The target was a putative quinol monooxygenase from Sphingobium.

Target sequence: MIARHYIIHARQGEEKSVKAGLVELVELARSTPGCRGIDLLHDLDNGCRFFFLETWESVEAHKSAVNPDASALLARLIPLFDGRPEAAYCGKVSTA

Starting nanobody, numbered sequentially along the chain: DVQLVESGGGLVQPGGSLRLSCAASGRSVSKYTMGWFRQAPGKEREFVVAIFRDGAKSDAVSLEGRFTISRDNAKNTVYLQINSLRPEDTAVYYCASSIYTDYFLVLDEDNYEYWGQGTLVTVSS

Here is the predicted structure of the unmutated complex.
Amino acid sequence: MIARHYIIHARQGEEKSVKAGLVELVELARSTPGCRGIDLLHDLDNGCRFFFLETWESVEAHKSAVNPDASALLARLIPLFDGRPEAAYCGKVSTA
Amino acid sequence: DVQLVESGGGLVQPGGSLRLSCAASGRSVSKYTMGWFRQAPGKEREFVVAIFRDGAKSDAVSLEGRFTISRDNAKNTVYLQINSLRPEDTAVYYCASSIYTDYFLVLDEDNYEYWGQGTLVTVSS
């Protein structure tokens, strides 16, 4: 079990659209084979900033994932982002 | 060994159109994310458009849909169609390829492992 963490900034004025699109993306993407769950968090101090927190069986499961509906939605959302998302693959330290 | 070779750049008039090509070897263009970036004089390299391995496409909103990516699997080539050219489109255009299907990072040039040499497009003033 690993985490794939994204930090996403919406372009100013697109916060509501990005939020709504990311909510829809969670619903489409969580059924992807190898995905164990997704949490979407909204920064309480920065209305443009979101955390998209995925749990996957493995790094390879994430890299091999195919979900056309999710990728089509995400392709429409990316132009609304302010710059590139930050990303990391993470292991749980407290459960080693 | 993955190689990407761009071609089709040149001098064009404002309002014109141009098609750039990116011939790939060592990698099937249908199996990987392929993208186009550009770098104008004095500017940072910026995302233009990409096609994901499952066929979905994403483009930069600031380019107003004037840039279209396509691929020809038989020729193992991706294309960039540029319409309604403007002087601000003057740049070196780069083709890039990514092994990963990480759709969130399509704008991030650091996630593209292979790059072409670039082809210069000049839009006359």
């Amino acid at each position: 079990m690993i985490a794939r963490h994204y930090i996403i900034h919406a372009r100013q004025g697109e916060e509501k659209s990005v939020k709504a699109g990311l909510v829809e993306l969670v619903e489409l993407a969580r059924s992807t084979p190898g995905c164990r769950g997704i949490d979407l968090l909204h920064d309480l101090d920065n209305g443009c900033r979101f955390f998209f927190l995925e749990t996957w069986e493995s790094v390879e499961a994430h890299k091999s994932a195919v979900n056309p509906d999710a990728s089509a939605l995400l392709a429409r959302l990316i132009p609304l982002f302010d710059g590139r998302p930050e990303a990391a693959y993470c292991g749980k330290v407290s459960t080693a | 060994d993955v190689q990407l070779v761009e071609s089709g750049g040149g001098l064009v008039q404002p309002g014109g159109s141009l098609r750039l090509s990116c011939a790939a070897s060592g990698r099937s263009v249908s199996k990987y994310t392929m993208g186009w970036f550009r770098q104008a004089p004095g500017k940072e390299r910026e995302f233009v458009v990409a096609i994901f391995r499952d066929g979905a496409k994403s483009d930069a909103v600031s380019l107003e849909g004037r840039f279209t990516i396509s691929r020809d699997n038989a020729k193992n080539t991706v294309y960039l169609q540029i319409n309604s050219l403007r002087p601000e489109d003057t740049a070196v255009y780069y083709c890039a390829s990514s092994i990963y299907t990480d759709y969130f990072l399509v704008l991030d040039e650091d996630n593209y492992e292979y790059w072409g040499q670039g082809t210069l497009v000049t839009v006359s003033s």

All structures and outcomes below were computational predictions, and none was checked by experiment.

## Design 1

Changing aspartate 102 to tyrosine and leucine 105 to phenylalanine, both in CDR3, made predicted binding much weaker. Asp102 had formed a salt bridge with target Arg4 and a hydrogen bond with Tyr6, while Leu105 lay against target Pro85 and Ala87. No reliable pose emerged. Loss of the charge pair and crowding by two rings were both plausible causes.

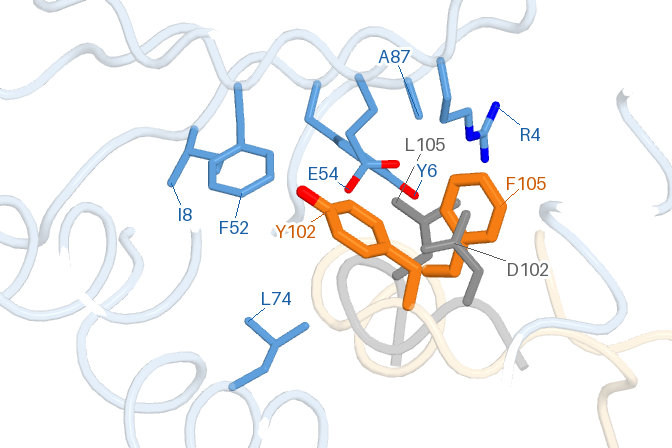
Tyr102 and Phe105 overlaid on the earlier pose near target Arg4, Tyr6 and Ala87, with old side chains gray, new ones orange and target residues blue. These views use one predicted model apiece and draw its polar contacts as dashes; the text counts only contacts that most of the models share.

## Design 2

With arginine 53 to tryptophan in CDR2 and tyrosine 103 to proline in CDR3, the modelled interface deteriorated sharply. Arg53 had hydrogen-bonded to the backbone of target Ser64, and Tyr103 had rested on target Ser71 and Leu74. The binder could no longer be placed reliably. Proline restricts the backbone and may have distorted the loop, although the tryptophan could also have contributed.

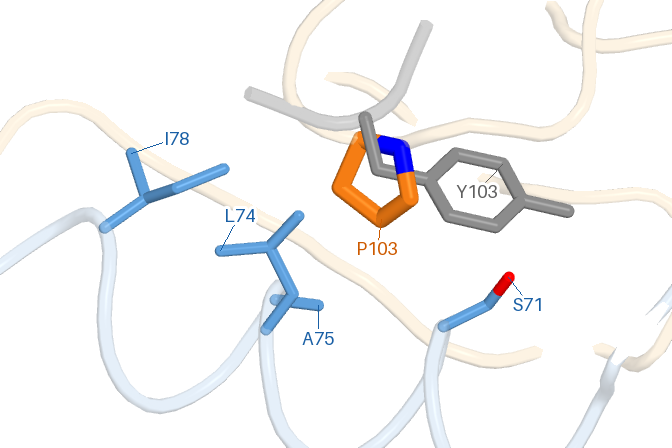
Tyrosine 103 to proline, with target Ser71, Leu74, Ala75 and Ile78.

## Design 3

Tyrosine 100 to phenylalanine, together with leucine 105 to tyrosine, was expected to reduce affinity greatly. Tyr100 had touched and hydrogen-bonded to target Lys63, and phenylalanine lacks its hydroxyl. Position 105 again received a ring where leucine had fitted against target Pro85 and Ala87. The pose was too uncertain to show which mattered.

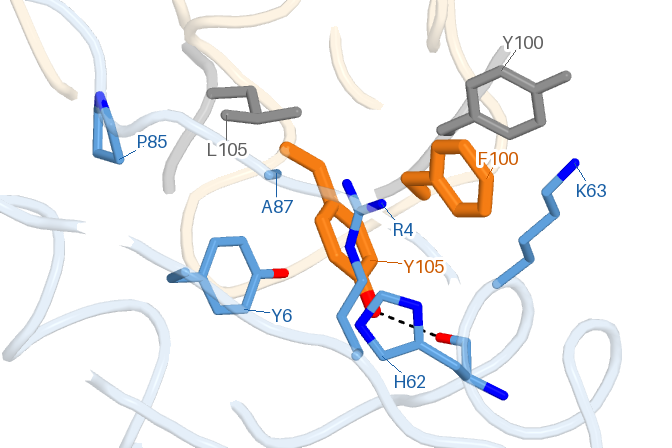
Phe100 and Tyr105, with target Tyr6, Lys63, Pro85 and Ala87.

## Design 4

Three CDR3 substitutions, aspartate 102 to tyrosine, tyrosine 103 to phenylalanine and phenylalanine 104 to arginine, left the modelled interaction far weaker. Phe104 had occupied a hydrophobic pocket formed by target Tyr6, Ile8, Leu25, Phe52, Leu74, Phe81 and Pro85. Burying a charge there would probably be costly, but the acid that paired with target Arg4 was removed too. No dependable pose was found.

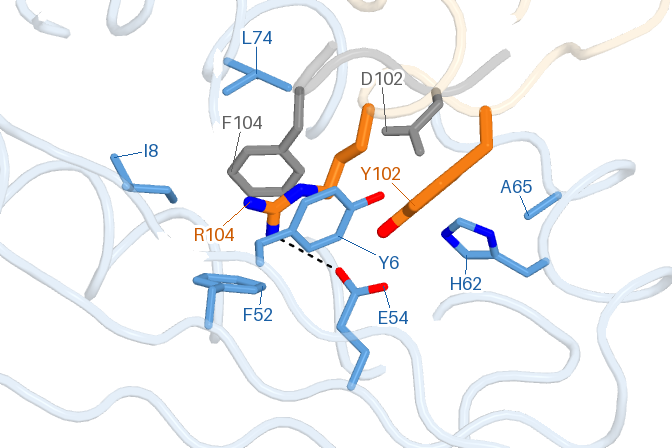
Arg104 and Tyr102, with target Tyr6, Ile8, Phe52 and Leu74.

## Design 5

Arginine 53 to valine, tyrosine 100 to serine and leucine 105 to methionine together improved the modelled interface. Val53 made no persistent contact and Ser100 only grazed target Lys63, so the earlier hydrogen bonds from these positions were dispensable in this combination. Met105 kept target Pro85 and Ala87 and also reached Tyr6, perhaps because its unbranched, flexible chain could follow the surface.

Elsewhere, binder Thr101 gained a hydrogen bond to the backbone of target Ala65, Asp102 met target His62, and Leu107 met target Arg84. No single substitution could be credited, and all three entered the baseline.

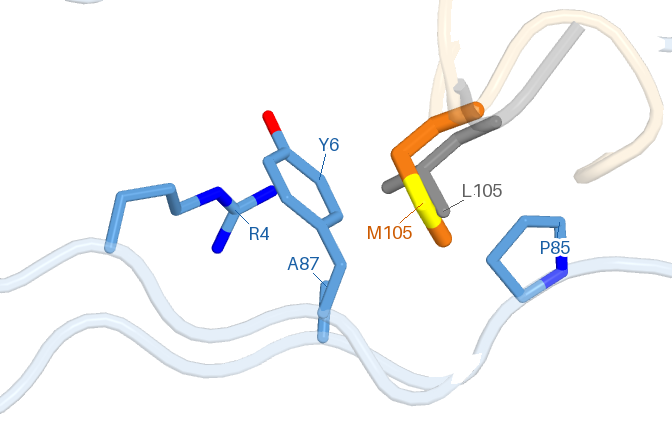
Leucine 105 to methionine, with target Arg4, Tyr6, Pro85 and Ala87.

## Design 6

Predicted binding was weaker after changing serine 58 to alanine in CDR2. Ser58 had sat against target Ala75 and hydrogen-bonded to its backbone, whereas alanine made only marginal contact. The hydroxyl therefore appeared to help hold CDR2 against this target helix.

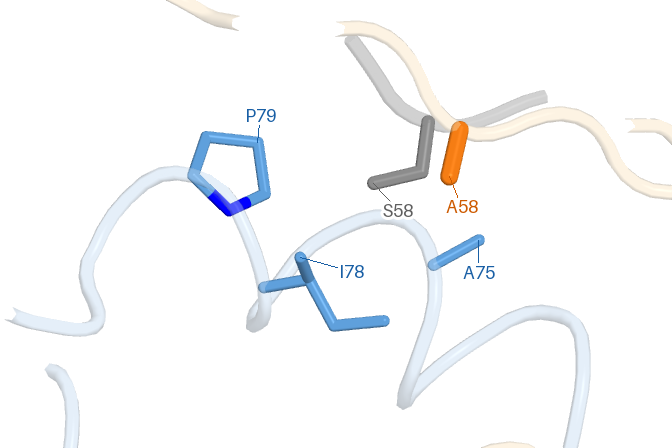
Serine 58 to alanine, with target Ala75, Ile78 and Pro79.

## Design 7

Phenylalanine 52 to glutamate, threonine 101 to tyrosine and leucine 107 to glutamine were jointly expected to reduce affinity severely. Binder Phe52, in CDR2, had covered target Ala75. In CDR3, Thr101 had hydrogen-bonded to the backbone of target Lys63 and Ala65, and Leu107 had lain on target Ile78 and Arg84. A charge facing a nonpolar patch or a ring in threonine's place may have interfered, but there was no trustworthy pose to distinguish them.

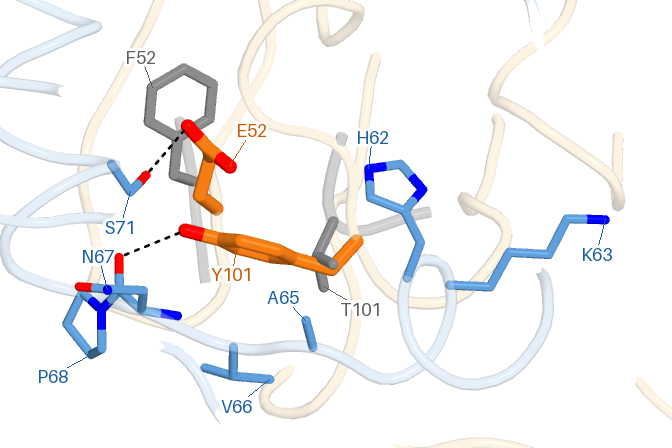
Tyr101 and Glu52 of the binder, with target Lys63, Ala65, Pro68 and Ser71.

## Design 8

Isoleucine 99 to glutamate, in CDR3, made the modelled interaction much stronger. Neither side chain contacted the target consistently. Binder Thr101 even lost its bond to target Ala65, and Tyr103 lost contact with target Leu74. The contacts thus did not explain the gain, although an indirect effect on loop conformation was possible. Glu99 joined the baseline.

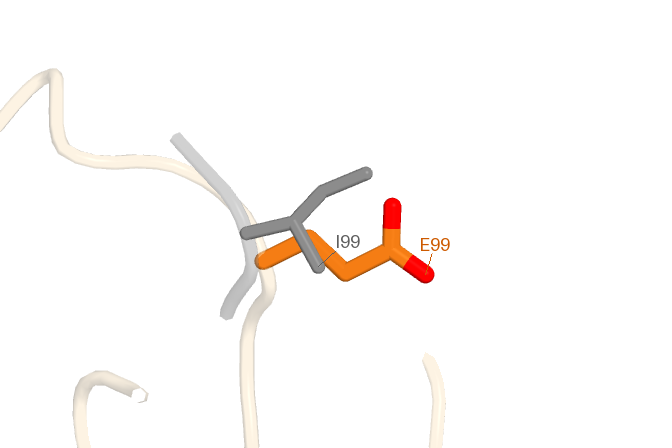
Isoleucine 99 to glutamate, with no target residue near enough to be drawn.

## Design 9

Tyrosine 103 to proline, this time alone, weakened predicted binding. Tyrosine had rested on target Ser71, whereas proline touched Leu74 instead, and binder Phe52 also lost Ser71. The aromatic ring may have supported packing of both loops against the helix, which the compact proline could not reproduce.

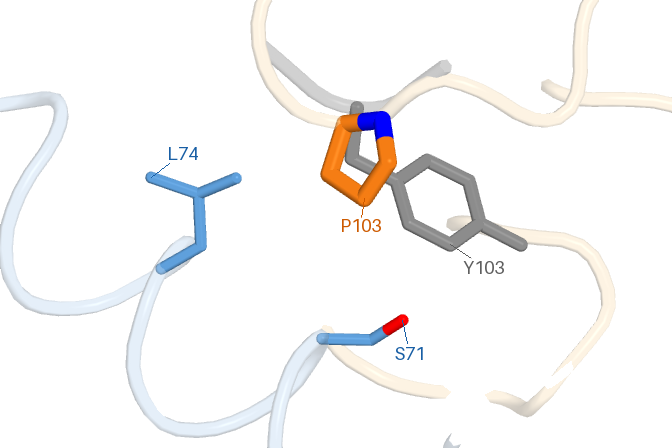
Tyrosine 103 to proline, with target Ser71 and Leu74.

## Design 10

The modelled interface deteriorated markedly with serine 58 to phenylalanine and methionine 105 to phenylalanine. Phe58 still touched target Ala75 but could not hydrogen-bond to it. Phe105 kept target Pro85 and Ala87 while exchanging Tyr6 for Arg84. Binder Asp54 gained target Val66, but binder Phe52 lost Ser71 and Ala75, and Val106 lost Ile78. One or both rings seemed to pry neighbouring residues off the target.

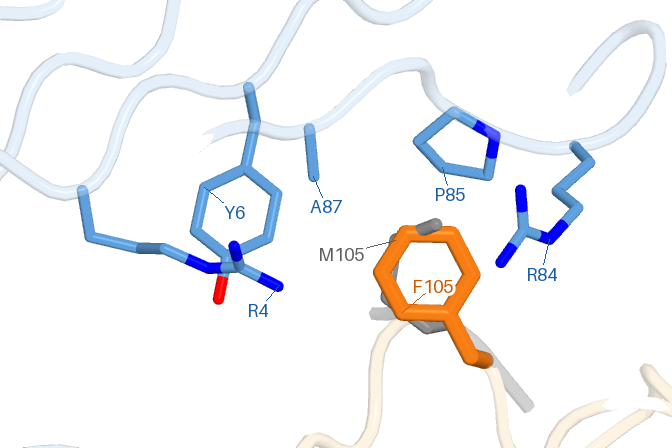
Methionine 105 to phenylalanine, with target Tyr6, Arg84, Pro85 and Ala87.

## Design 11

Combining phenylalanine 52 to proline, serine 58 to arginine and aspartate 102 to glycine gave far weaker predicted binding. Pro52 touched target Val66 in place of Ser71 and Ala75, and Arg58 had no lasting contact. Gly102 lost the salt bridge to target Arg4 and the hydrogen bond to Tyr6.

The pose shifted. Binder Thr101 made new hydrogen bonds to the backbone of target Lys63 and Ser64, and framework Val61 moved from target Pro79 to Ser71. Binder Asp54 lost its bond to Ser71, and Phe104 lost target Phe81. The new contacts apparently could not replace the old anchors.

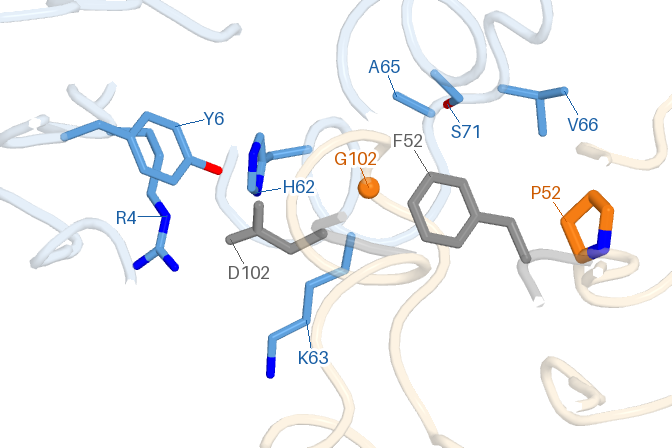
Gly102 and Pro52, with target Arg4, Tyr6, Val66 and Ser71.

## Design 12

Aspartate 54 to threonine and alanine 56 to leucine in CDR2, with aspartate 110 to tryptophan in CDR3, weakened the modelled interaction greatly. Asp54 had hydrogen-bonded to target Ser71, Ala56 had skimmed target Ser71, Ala72 and Ala75, and Asp110 had lightly touched target Arg84. No credible pose resulted. Added bulk near the helix and removal of the two acids were possible causes.

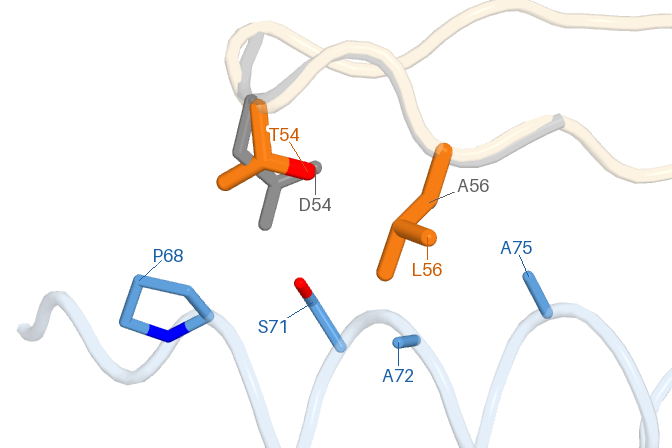
Leu56 and Thr54 overlaid on the earlier pose, with target Pro68, Ser71, Ala72 and Ala75.

## Design 13

On its own, alanine 56 to isoleucine was expected to reduce affinity substantially. Isoleucine made firmer contact with target Ala72 than alanine had, and binder Tyr103 regained target Leu74. However, binder Phe52 lost target Ser71 and Ala75, and Asp54 lost its hydrogen bond to Ser71. The branched side chain probably wedged CDR2 away from the helix, suggesting that alanine's value lay in its small size.

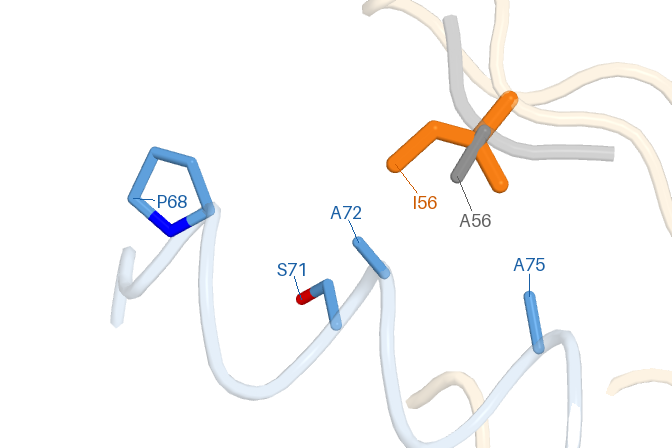
Alanine 56 to isoleucine, with target Pro68, Ser71, Ala72 and Ala75.

## Design 14

Predicted binding became stronger with lysine 57 to threonine in CDR2 and leucine 107 to threonine in CDR3. Position 57 only brushed target Ala75, before and after. Thr107 retained just faint contact with target Ile78 and Arg84, where leucine had packed. These contacts offered no explanation for the improvement, and both substitutions were carried into the baseline.

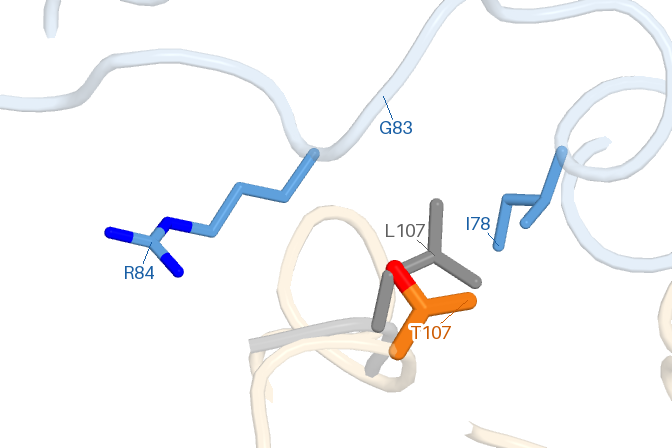
Leucine 107 to threonine, with target Ile78, Gly83 and Arg84.

## Design 15

The single substitution aspartate 102 to phenylalanine caused the modelled interface to deteriorate drastically. Aspartate had paired with target Arg4, hydrogen-bonded to Tyr6 and nestled against Tyr6 and His62. Phenylalanine could form neither polar bond, and the pose became unreliable. Together with the tyrosine and glycine variants, this suggested that the site needed the carboxylate.

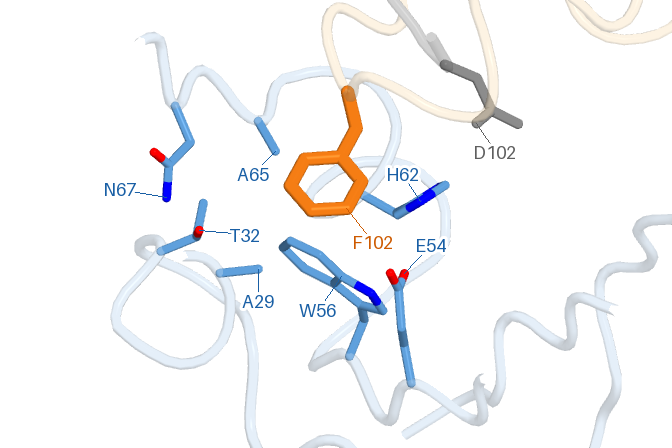
Aspartate 102 to phenylalanine, with target Glu54, Trp56, His62 and Ala65.

## Design 16

After threonine 101 to asparagine and phenylalanine 104 to tryptophan, the modelled interaction was much weaker. Asn101 still bonded to target Lys63, now backbone to backbone, and added a hydrogen bond to the Ala65 backbone. Trp104 stayed in the pocket, gaining target Leu22 but losing Pro85. The larger ring may have fitted less well, although the contacts showed no clear defect and the asparagine was not tested separately.

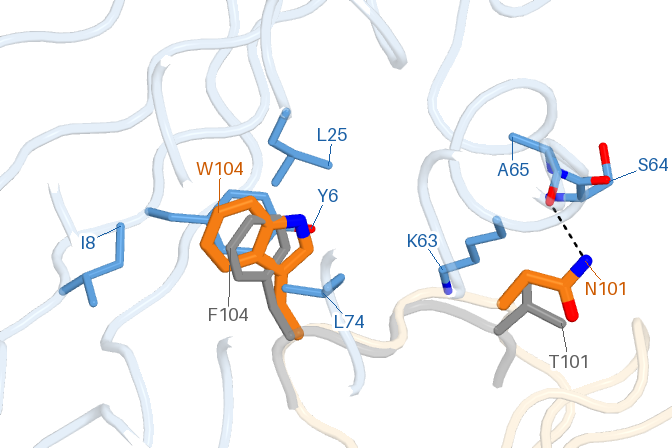
Trp104 and Asn101, with target Tyr6, Ile8, Leu25, Lys63 and Ala65.

## Final design and interface preferences

Design 14 was the best overall, with a confidently modelled interface and much stronger predicted binding than the starting nanobody. It carried Val53, Thr57, Glu99, Ser100, Met105 and Thr107.

Final sequence: DVQLVESGGGLVQPGGSLRLSCAASGRSVSKYTMGWFRQAPGKEREFVVAIFVDGATSDAVSLEGRFTISRDNAKNTVYLQINSLRPEDTAVYYCASSESTDYFMVTDEDNYEYWGQGTLVTVSS

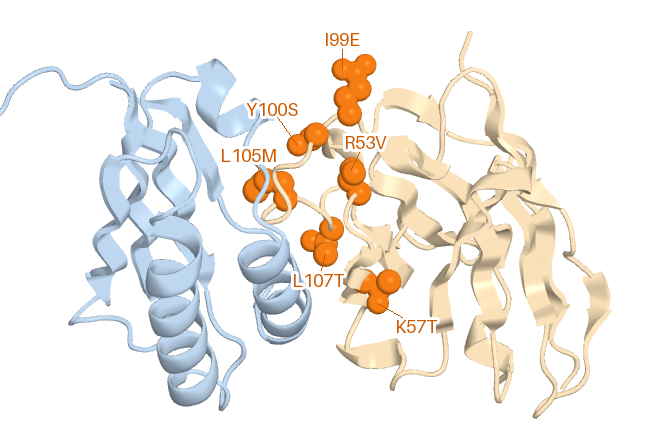
The final complex, with the target pale blue, the binder pale orange and side chains differing from the start as orange spheres.

In CDR3, the predictions favored Phe104 in the target's hydrophobic pocket beside Asp102, which bonded to target Arg4 and Tyr6. Around these, Thr101 bonded to the backbone of target Lys63, Tyr103 rested on target Ser71, and flexible Met105 spanned target Tyr6, Pro85 and Ala87. Binder Val106 and Asp108, neither of which was varied, supplied nonpolar contact with target Ile78 and a salt bridge to target Arg84.

In CDR2, they favored a close fit to the target helix bearing Ser71 and Ala75. This came from aromatic packing by binder Phe52, hydrogen bonds from Asp54 and Ser58, and a small residue at 56. Away from the main contacts, glutamate was strongly preferred to isoleucine at 99, for reasons that remained unclear.

The predictions argued against removing the acid at 102 or the hydroxyl at 58, enlarging position 56, and placing proline at 103. Rings at 105 and arginine or tryptophan at 104 also accompanied large predicted losses, though only in combination with other substitutions.